# Tuning an antibody Fv against a halobacterial output domain

The target was the Halobacterial output domain-containing protein, possibly a single domain of it: MDQFCSIPANPEITESLSPIEFDGETDSFQATYDNTRDSTSLAIVSVVATALDRAPRSLTPLQSVIETDALDKLATESATGFGTCDNISFEYEGFTITVTSEDVIEANPIEGA

The starting Fv, numbered sequentially along each chain, was: VH: QVQLVQSGAEVKKPGASVKVSCKASGYTFKVRTIHWVRQAPGQGLEWMGYIISVLPKPEYNQKFKDRVTMTRDTSTSTVYMELSSLRSEDTAVYYCARIESYLDDLSYWGQGTLVTVSS VL: DVVMTQSPLSLPVTLGQPASISCRSSQSLVDDDGDTYLHWFQQRPGQSPRRLIYKASNRDSGVPDRFSGSGSGTDFTLKISRVEAEDVGVYYCSQSLEYPITFGGGTKVEIK

Predicted complex (target, then binder):
Amino acid sequence: MDQFCSIPANPEITESLSPIEFDGETDSFQATYDNTRDSTSLAIVSVVATALDRAPRSLTPLQSVIETDALDKLATESATGFGTCDNISFEYEGFTITVTSEDVIEANPIEGA
Amino acid sequence: QVQLVQSGAEVKKPGASVKVSCKASGYTFKVRTIHWVRQAPGQGLEWMGYIISVLPKPEYNQKFKDRVTMTRDTSTSTVYMELSSLRSEDTAVYYCARIESYLDDLSYWGQGTLVTVSS
Amino acid sequence: DVVMTQSPLSLPVTLGQPASISCRSSQSLVDDDGDTYLHWFQQRPGQSPRRLIYKASNRDSGVPDRFSGSGSGTDFTLKISRVEAEDVGVYYCSQSLEYPITFGGGTKVEIK
């Protein structure tokens, strides 16, 4: 059992997403992206599709869980000091998704999901 | 080299349950799906469902959803399929397999586990 | 459920001669991106199934080039250009576009 692996991002979905890093100690997935080149919504979908070993078309639509235009705007504006929260978090496809002001996406399994 | 190694043959009575194990090696267990497929004697293949190891939340063929439970143990890189309320028509070889994957184009199958249900 | 229909059910073949197996799906197996979710499996006597062809026409690693897949939409063909003794077994088509994953009924290839 590998405790750590790096999975190449799918270039058909995103331009800037780093390889997705899996940490077997925490069961978490992490990647970085450039929010001026990729929407945060597409970067999140790419990370989750990788984590679930499923094509993006088979996932629950992200917009059914969160307002994707608002998410993208908040993620872009967090680096300018707009808003008071450094991280954006929500639940999607059995993960807690966290987007940081440093353009990091984390996906952590929800316990008991 | 990827391997899926299954538990040994089982003989059960109607109404009992069986739990078949499938131990994976040669890849990152937690980031890949494992499917279960069965084959009754002299018959074709029937998909039962799958589980992704990072989320122990399976997807079942609706035919079996009331009787099948798929789980995993990440510490041993092992998935399990339990089928309850066994009937004689559940006599089959049960395979764990990777039929398809989004992340790569690899396919591999366990050796199969014969489960015989007889009175 | 997507119904997969194979023909013939039994295919006796002379060594060195071609064999052709047909598979038809009850609906198109092409997704929005143009990929075709039709696969071919071989099961030799007493063995687990083995995938030969994925996404209609792609040979798996280690599969001899005498095996080829073709077809589109709902009609698919697996061809063996020259049957060898090791090709005896049952061949299944399968679709994975929609759950539940479904298989054809199988085609038994025998040497006559």

All structures and effects on binding were computed, and none was tested by experiment.

1. Following light-chain Y37→L, the complex showed impaired predicted binding. The CDR-L1 tyrosine had rested against target R57 and hydrogen-bonded to it. Leucine, lacking both ring and hydroxyl, found no lasting contact, and heavy-chain T28 also let go of target D2. The starting design remained the baseline.

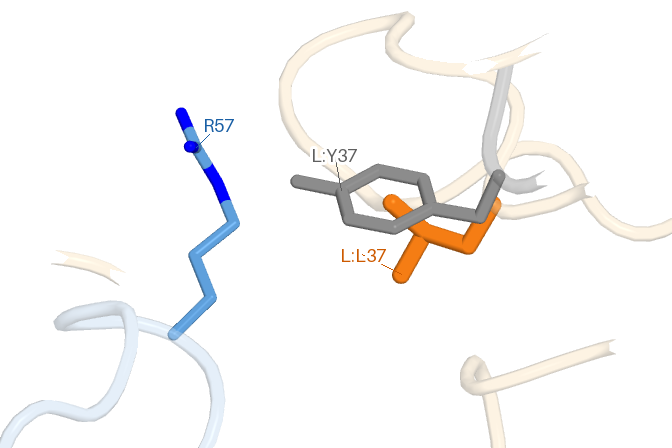
Light-chain Y37→L beside target R57, with the old side chain gray, the new one orange and the target blue. In every panel, a dashed line is a polar contact in that particular model; the text goes by what most predictions agree on, which may be fewer bonds.

2. Taken on its own, heavy-chain Y102→P appeared to strongly disfavor modeled binding. This CDR-H3 tyrosine had hydrogen-bonded to target N10, lain against A49 and D53 through P56, and bonded to D53 through its backbone. With proline, no reliable pose emerged, suggesting that the starting design leaned on those contacts or on that loop shape.

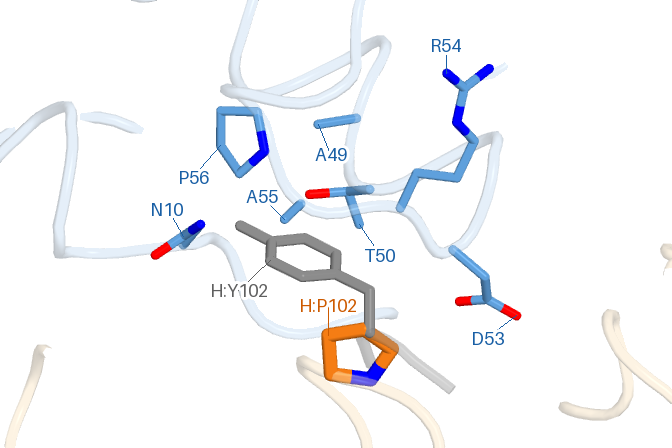
Heavy-chain Y102→P near target N10, A49 and D53 through P56.

3. The heavy-chain L55→Q variant was predicted to engage the target less strongly than the baseline did. In CDR-H2, leucine had nestled among target L52, G94, F95 and P109. Glutamine only grazed this patch, probably because a polar amide suits such a greasy surface poorly. Heavy-chain K30 also lost its salt bridge to target D27.

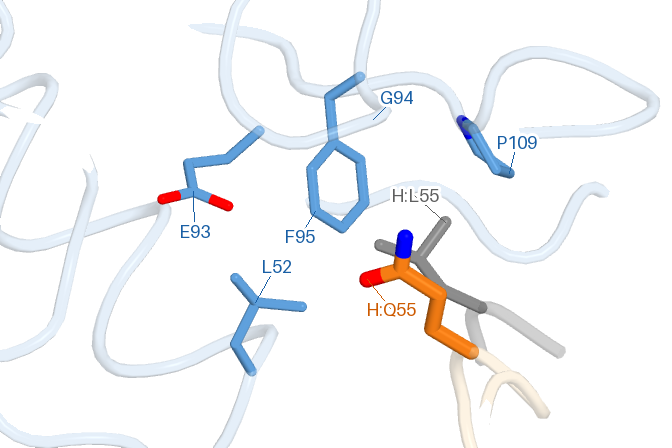
Heavy-chain L55→Q among target L52, G94, F95 and P109.

4. Following heavy-chain Y102→H and light-chain D31→A, the complex showed greatly impaired predicted binding. The aspartate had merely brushed target R57, so losing the tyrosine's broad contact around target D53 seemed the likelier cause. However, the variant could not be placed reliably, and neither change was tested alone.

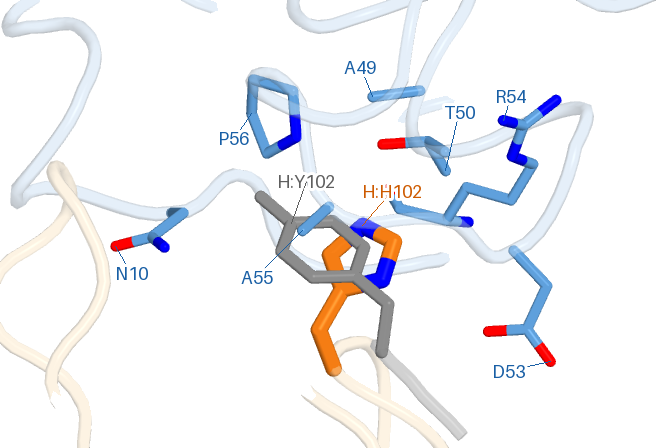
Heavy-chain Y102→H near target N10 and D53 through P56.

5. Taken together, heavy-chain R32→K and V54→I appeared to favor modeled binding. In CDR-H1, lysine skimmed target D53 much as arginine had. In CDR-H2, valine had reached only target F29, whereas isoleucine also met F22, D27 and P109. Its extra carbon plausibly filled that aromatic patch better, although the credit could not be assigned. Elsewhere, the light-chain L97 backbone gained a hydrogen bond to target R57, while heavy-chain S101 lost its bond to target D53. This variant became the baseline.

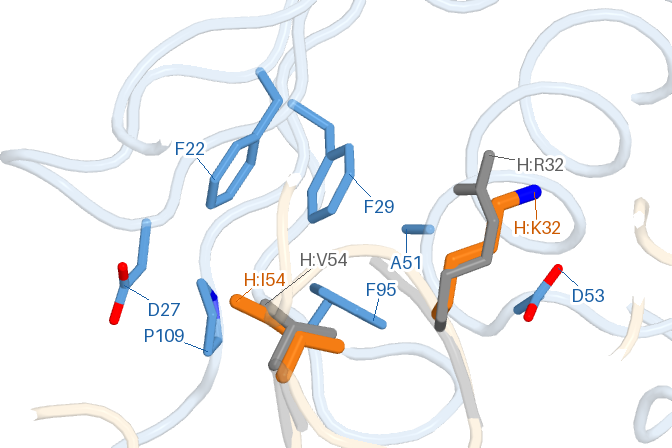
Heavy-chain V54→I and R32→K with target F22, D27, F29, D53 and P109.

6. The heavy-chain I54→T variant was predicted to engage the target far less strongly than the baseline did. Threonine kept the branching but was smaller and brought a hydroxyl where isoleucine had met target F22 and F29. No dependable pose resulted, consistent with a need for hydrophobic bulk here.

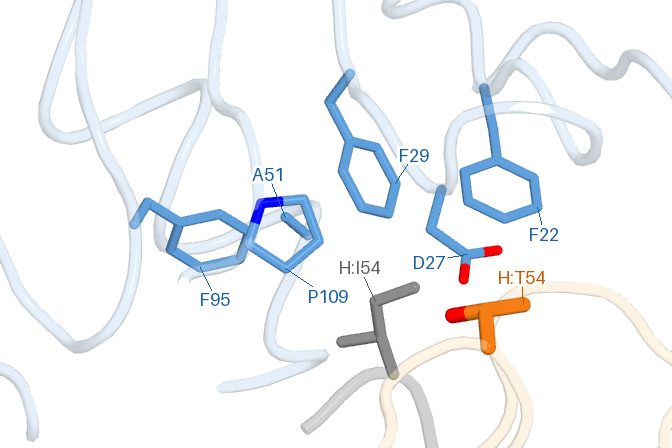
Heavy-chain I54→T facing target F22, F29 and P109.

7. Following heavy-chain I54→P and S101→H, computed binding was severely impaired. Proline may have bent CDR-H2 away from target F22 and F29, or histidine may have crowded target D53, which the CDR-H3 serine had scarcely reached. The pose was too uncertain to tell.

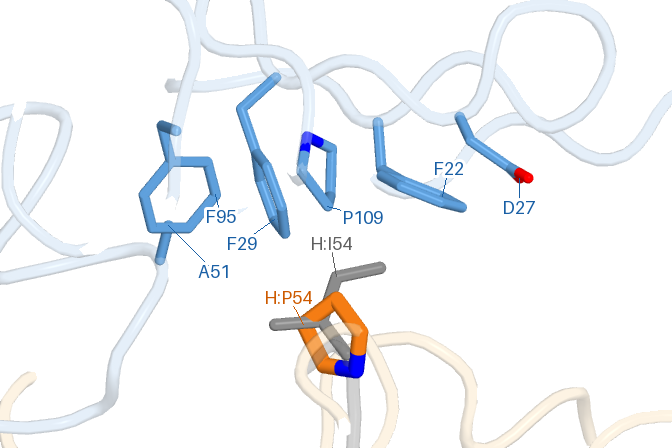
Heavy-chain I54→P facing target F22, F29 and P109.

8. As a pair, heavy-chain K30→Y and K32→T appeared to strongly disfavor modeled binding. Heavy-chain K30 had leaned on target F22 and formed a salt bridge with D27, while heavy-chain K32 lay near target D53. Removing positive charge from CDR-H1 beside these acids was a plausible cause, but no trustworthy pose was available to check.

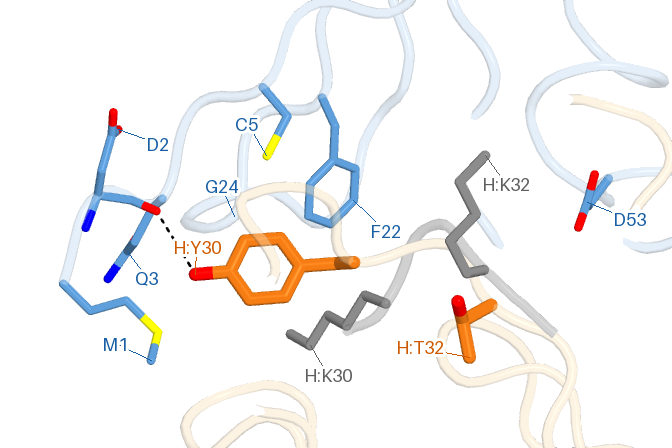
Heavy-chain K30→Y and K32→T with target D2, F22, G24 and D53.

9. The variant with heavy-chain Y27→N and V31→A was predicted to engage the target far less strongly than the baseline did. Neither residue at heavy-chain position 27 made lasting contact. The CDR-H1 valine, however, had sat among target C5, I7, F22 and F29, while alanine just grazed I7 and D53. Heavy-chain R98 gained a salt bridge to target D53, but the bridge to target D27 disappeared. An underfilled hydrophobic patch seemed likely, though the tyrosine might also have supported the loop.

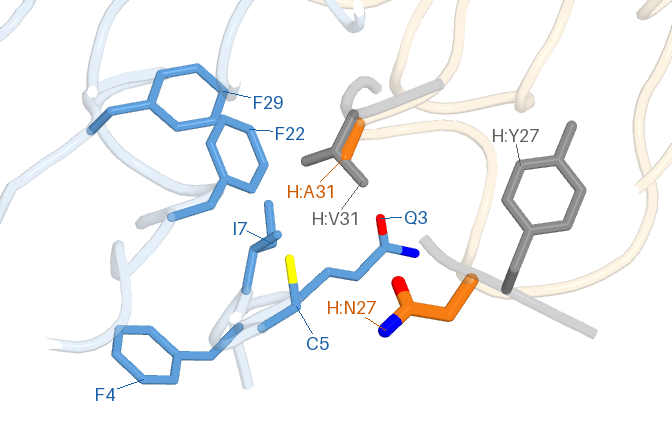
Heavy-chain V31→A and Y27→N with target C5, I7, F22 and F29.

10. Following heavy-chain T33→V and light-chain Y37→H, the complex showed greatly impaired predicted binding. The CDR-H1 threonine had hydrogen-bonded to target D53 through both side chain and backbone, and the tyrosine had held target R57. Valine has no hydroxyl and histidine has a shorter reach, so either could have explained the lack of a credible pose.

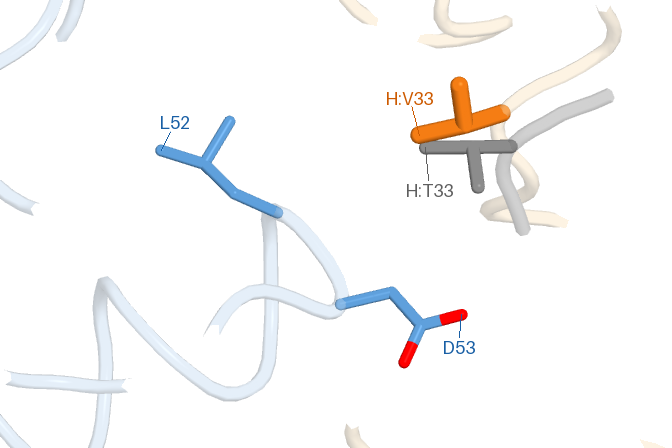
Heavy-chain T33→V beside target L52 and D53.

11. Taken on its own, heavy-chain P56→G appeared to favor modeled binding. Neither residue touched the target steadily, so direct contacts did not explain the gain. Perhaps glycine freed CDR-H2 to seat its hydrophobic neighbors more comfortably. The change joined the baseline.

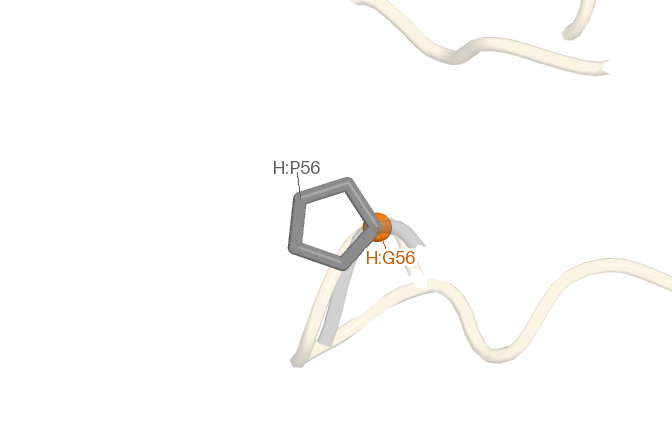
Heavy-chain P56→G, with no target residue near enough to draw.

12. The heavy-chain K32→N variant was predicted to engage the target far less strongly than the baseline did. By now the lysine formed a salt bridge with target D53, which the shorter, neutral asparagine hardly reached. Heavy-chain T33 also lost its backbone bond to that aspartate. New bonds to it from heavy-chain S101 and Y102 apparently could not replace the charge pairing.

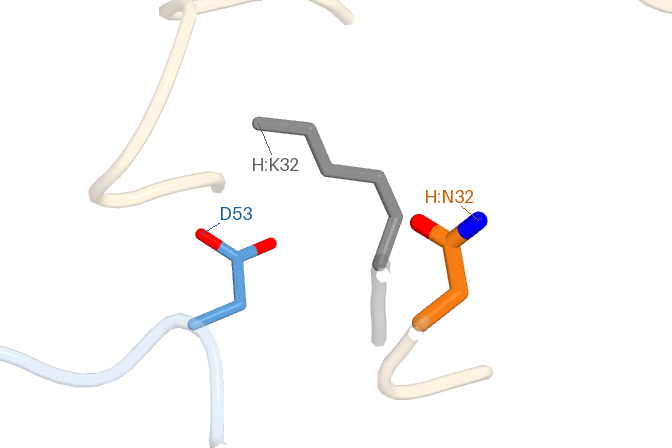
Heavy-chain K32→N beside target D53.

13. Following heavy-chain T33→N and Y102→P, the complex showed improved predicted binding. Asparagine kept threonine's backbone bond to target D53, and its amide bonded to the backbone of target L52 and D53. Proline gave up the tyrosine's contacts with target N10 and R54 through P56. That same proline had been costly in round 2, so the asparagine, the earlier retained changes, or both may have made the tyrosine dispensable. Both changes entered the baseline.

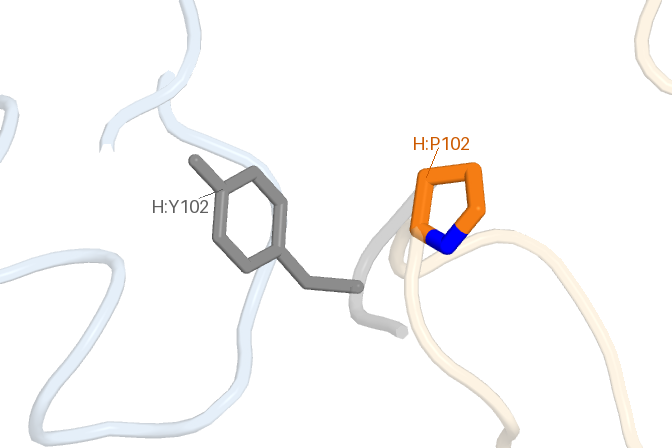
Heavy-chain Y102→P, with the old binder laid onto the new pose and no target residue near enough to draw.

14. Taken together, heavy-chain I52→T and light-chain I101→F appeared binding-neutral in the model. In CDR-H2, threonine loosened the contact with target L52, while the CDR-L3 position stayed out of steady contact. Heavy-chain Y50 gained a hydrogen bond to target R54, and heavy-chain I54 reached target F95, possibly offsetting the loss. Neither change was kept.

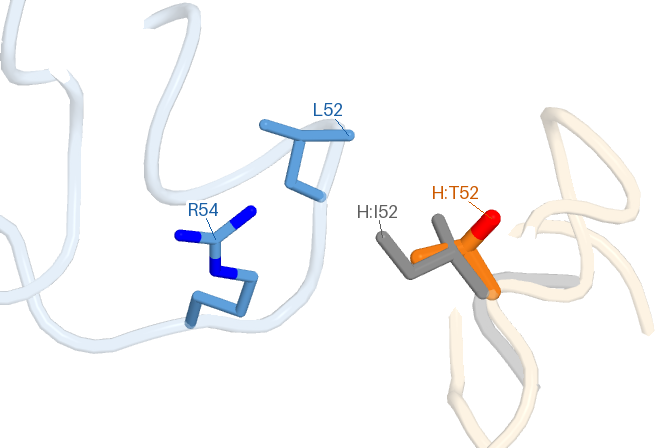
Heavy-chain I52→T beside target L52 and R54.

15. The variant with heavy-chain V31→T and N33→F was predicted to engage the target far less strongly than the baseline did. Threonine brought polarity where valine had met target I7, F22 and F29, and phenylalanine's ring could not reproduce the amide's bonds to target L52 and D53. Either could have been responsible, and no reliable pose emerged.

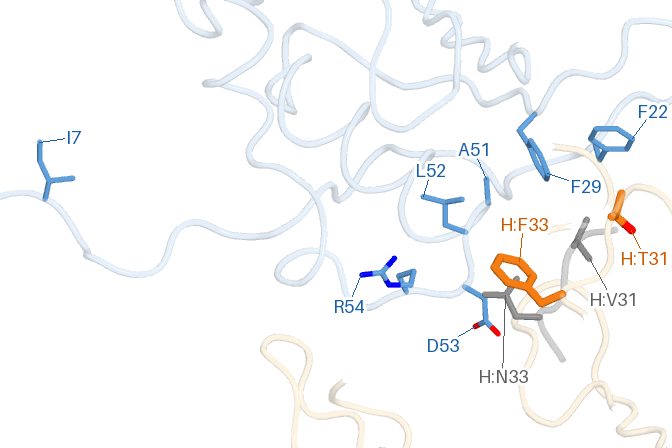
Heavy-chain V31→T and N33→F with target I7, F22, F29, L52 and D53.

16. Following heavy-chain I99→K and light-chain D60→A, the complex showed impaired predicted binding. Unlike isoleucine, the CDR-H3 lysine pressed against target D53, while the CDR-L2 position made no lasting contact either way. The pose shifted: heavy-chain N33 traded its bond to the backbone of target L52 for one to A51, and heavy-chain T28 left target D2. New bonds from heavy-chain H35 and Y50 seemingly did not compensate, and the baseline stood.

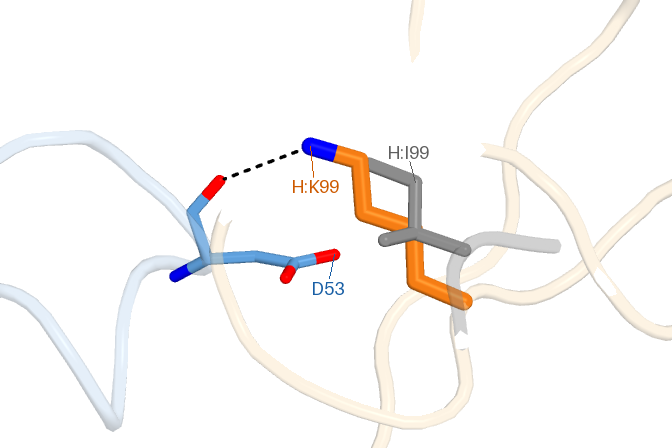
Heavy-chain I99→K beside target D53.

The best design came from round 13 and carried heavy-chain R32→K, T33→N, V54→I, P56→G and Y102→P, with the light chain unchanged. Its interface was modeled with confidence, and its predicted binding was far better than at the start.

Its sequence was: VH: QVQLVQSGAEVKKPGASVKVSCKASGYTFKVKNIHWVRQAPGQGLEWMGYIISILGKPEYNQKFKDRVTMTRDTSTSTVYMELSSLRSEDTAVYYCARIESPLDDLSYWGQGTLVTVSS VL: DVVMTQSPLSLPVTLGQPASISCRSSQSLVDDDGDTYLHWFQQRPGQSPRRLIYKASNRDSGVPDRFSGSGSGTDFTLKISRVEAEDVGVYYCSQSLEYPITFGGGTKVEIK

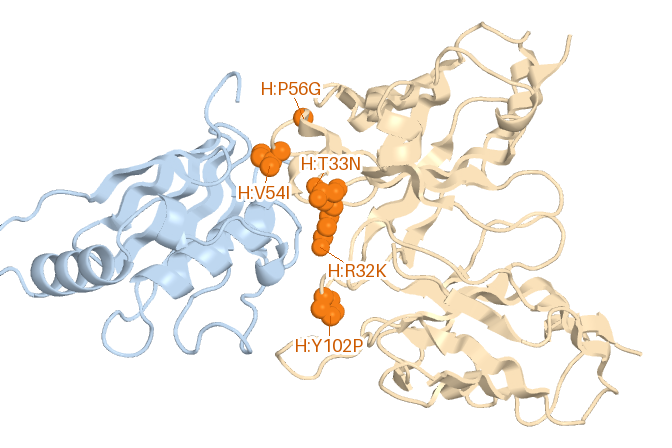
The final complex, with the target pale blue, the binder pale orange and side chains that differ from the start as orange spheres.

So what did this target want? The predictions favored nonpolar side chains on its hydrophobic surface: heavy-chain V31 and I54 against target F22 and F29, and heavy-chain L55 against target L52 and F95. They favored positive charge at heavy-chain 32, facing target D53, and probably at heavy-chain 30, facing target D27. Heavy-chain 33 seemed to need a small hydrogen-bonding side chain, and tyrosine at light-chain 37 suited target R57. Glycine was preferred to proline at heavy-chain 56, while the need for heavy-chain Y102 depended on the rest of the design.

The predictions argued against shrinking the hydrophobic anchors or making them polar, neutralizing the CDR-H1 lysines, or placing a nonpolar side chain at heavy-chain 33. The advice on heavy-chain 30, 31 and 33 was less certain, because those positions were only ever changed in pairs.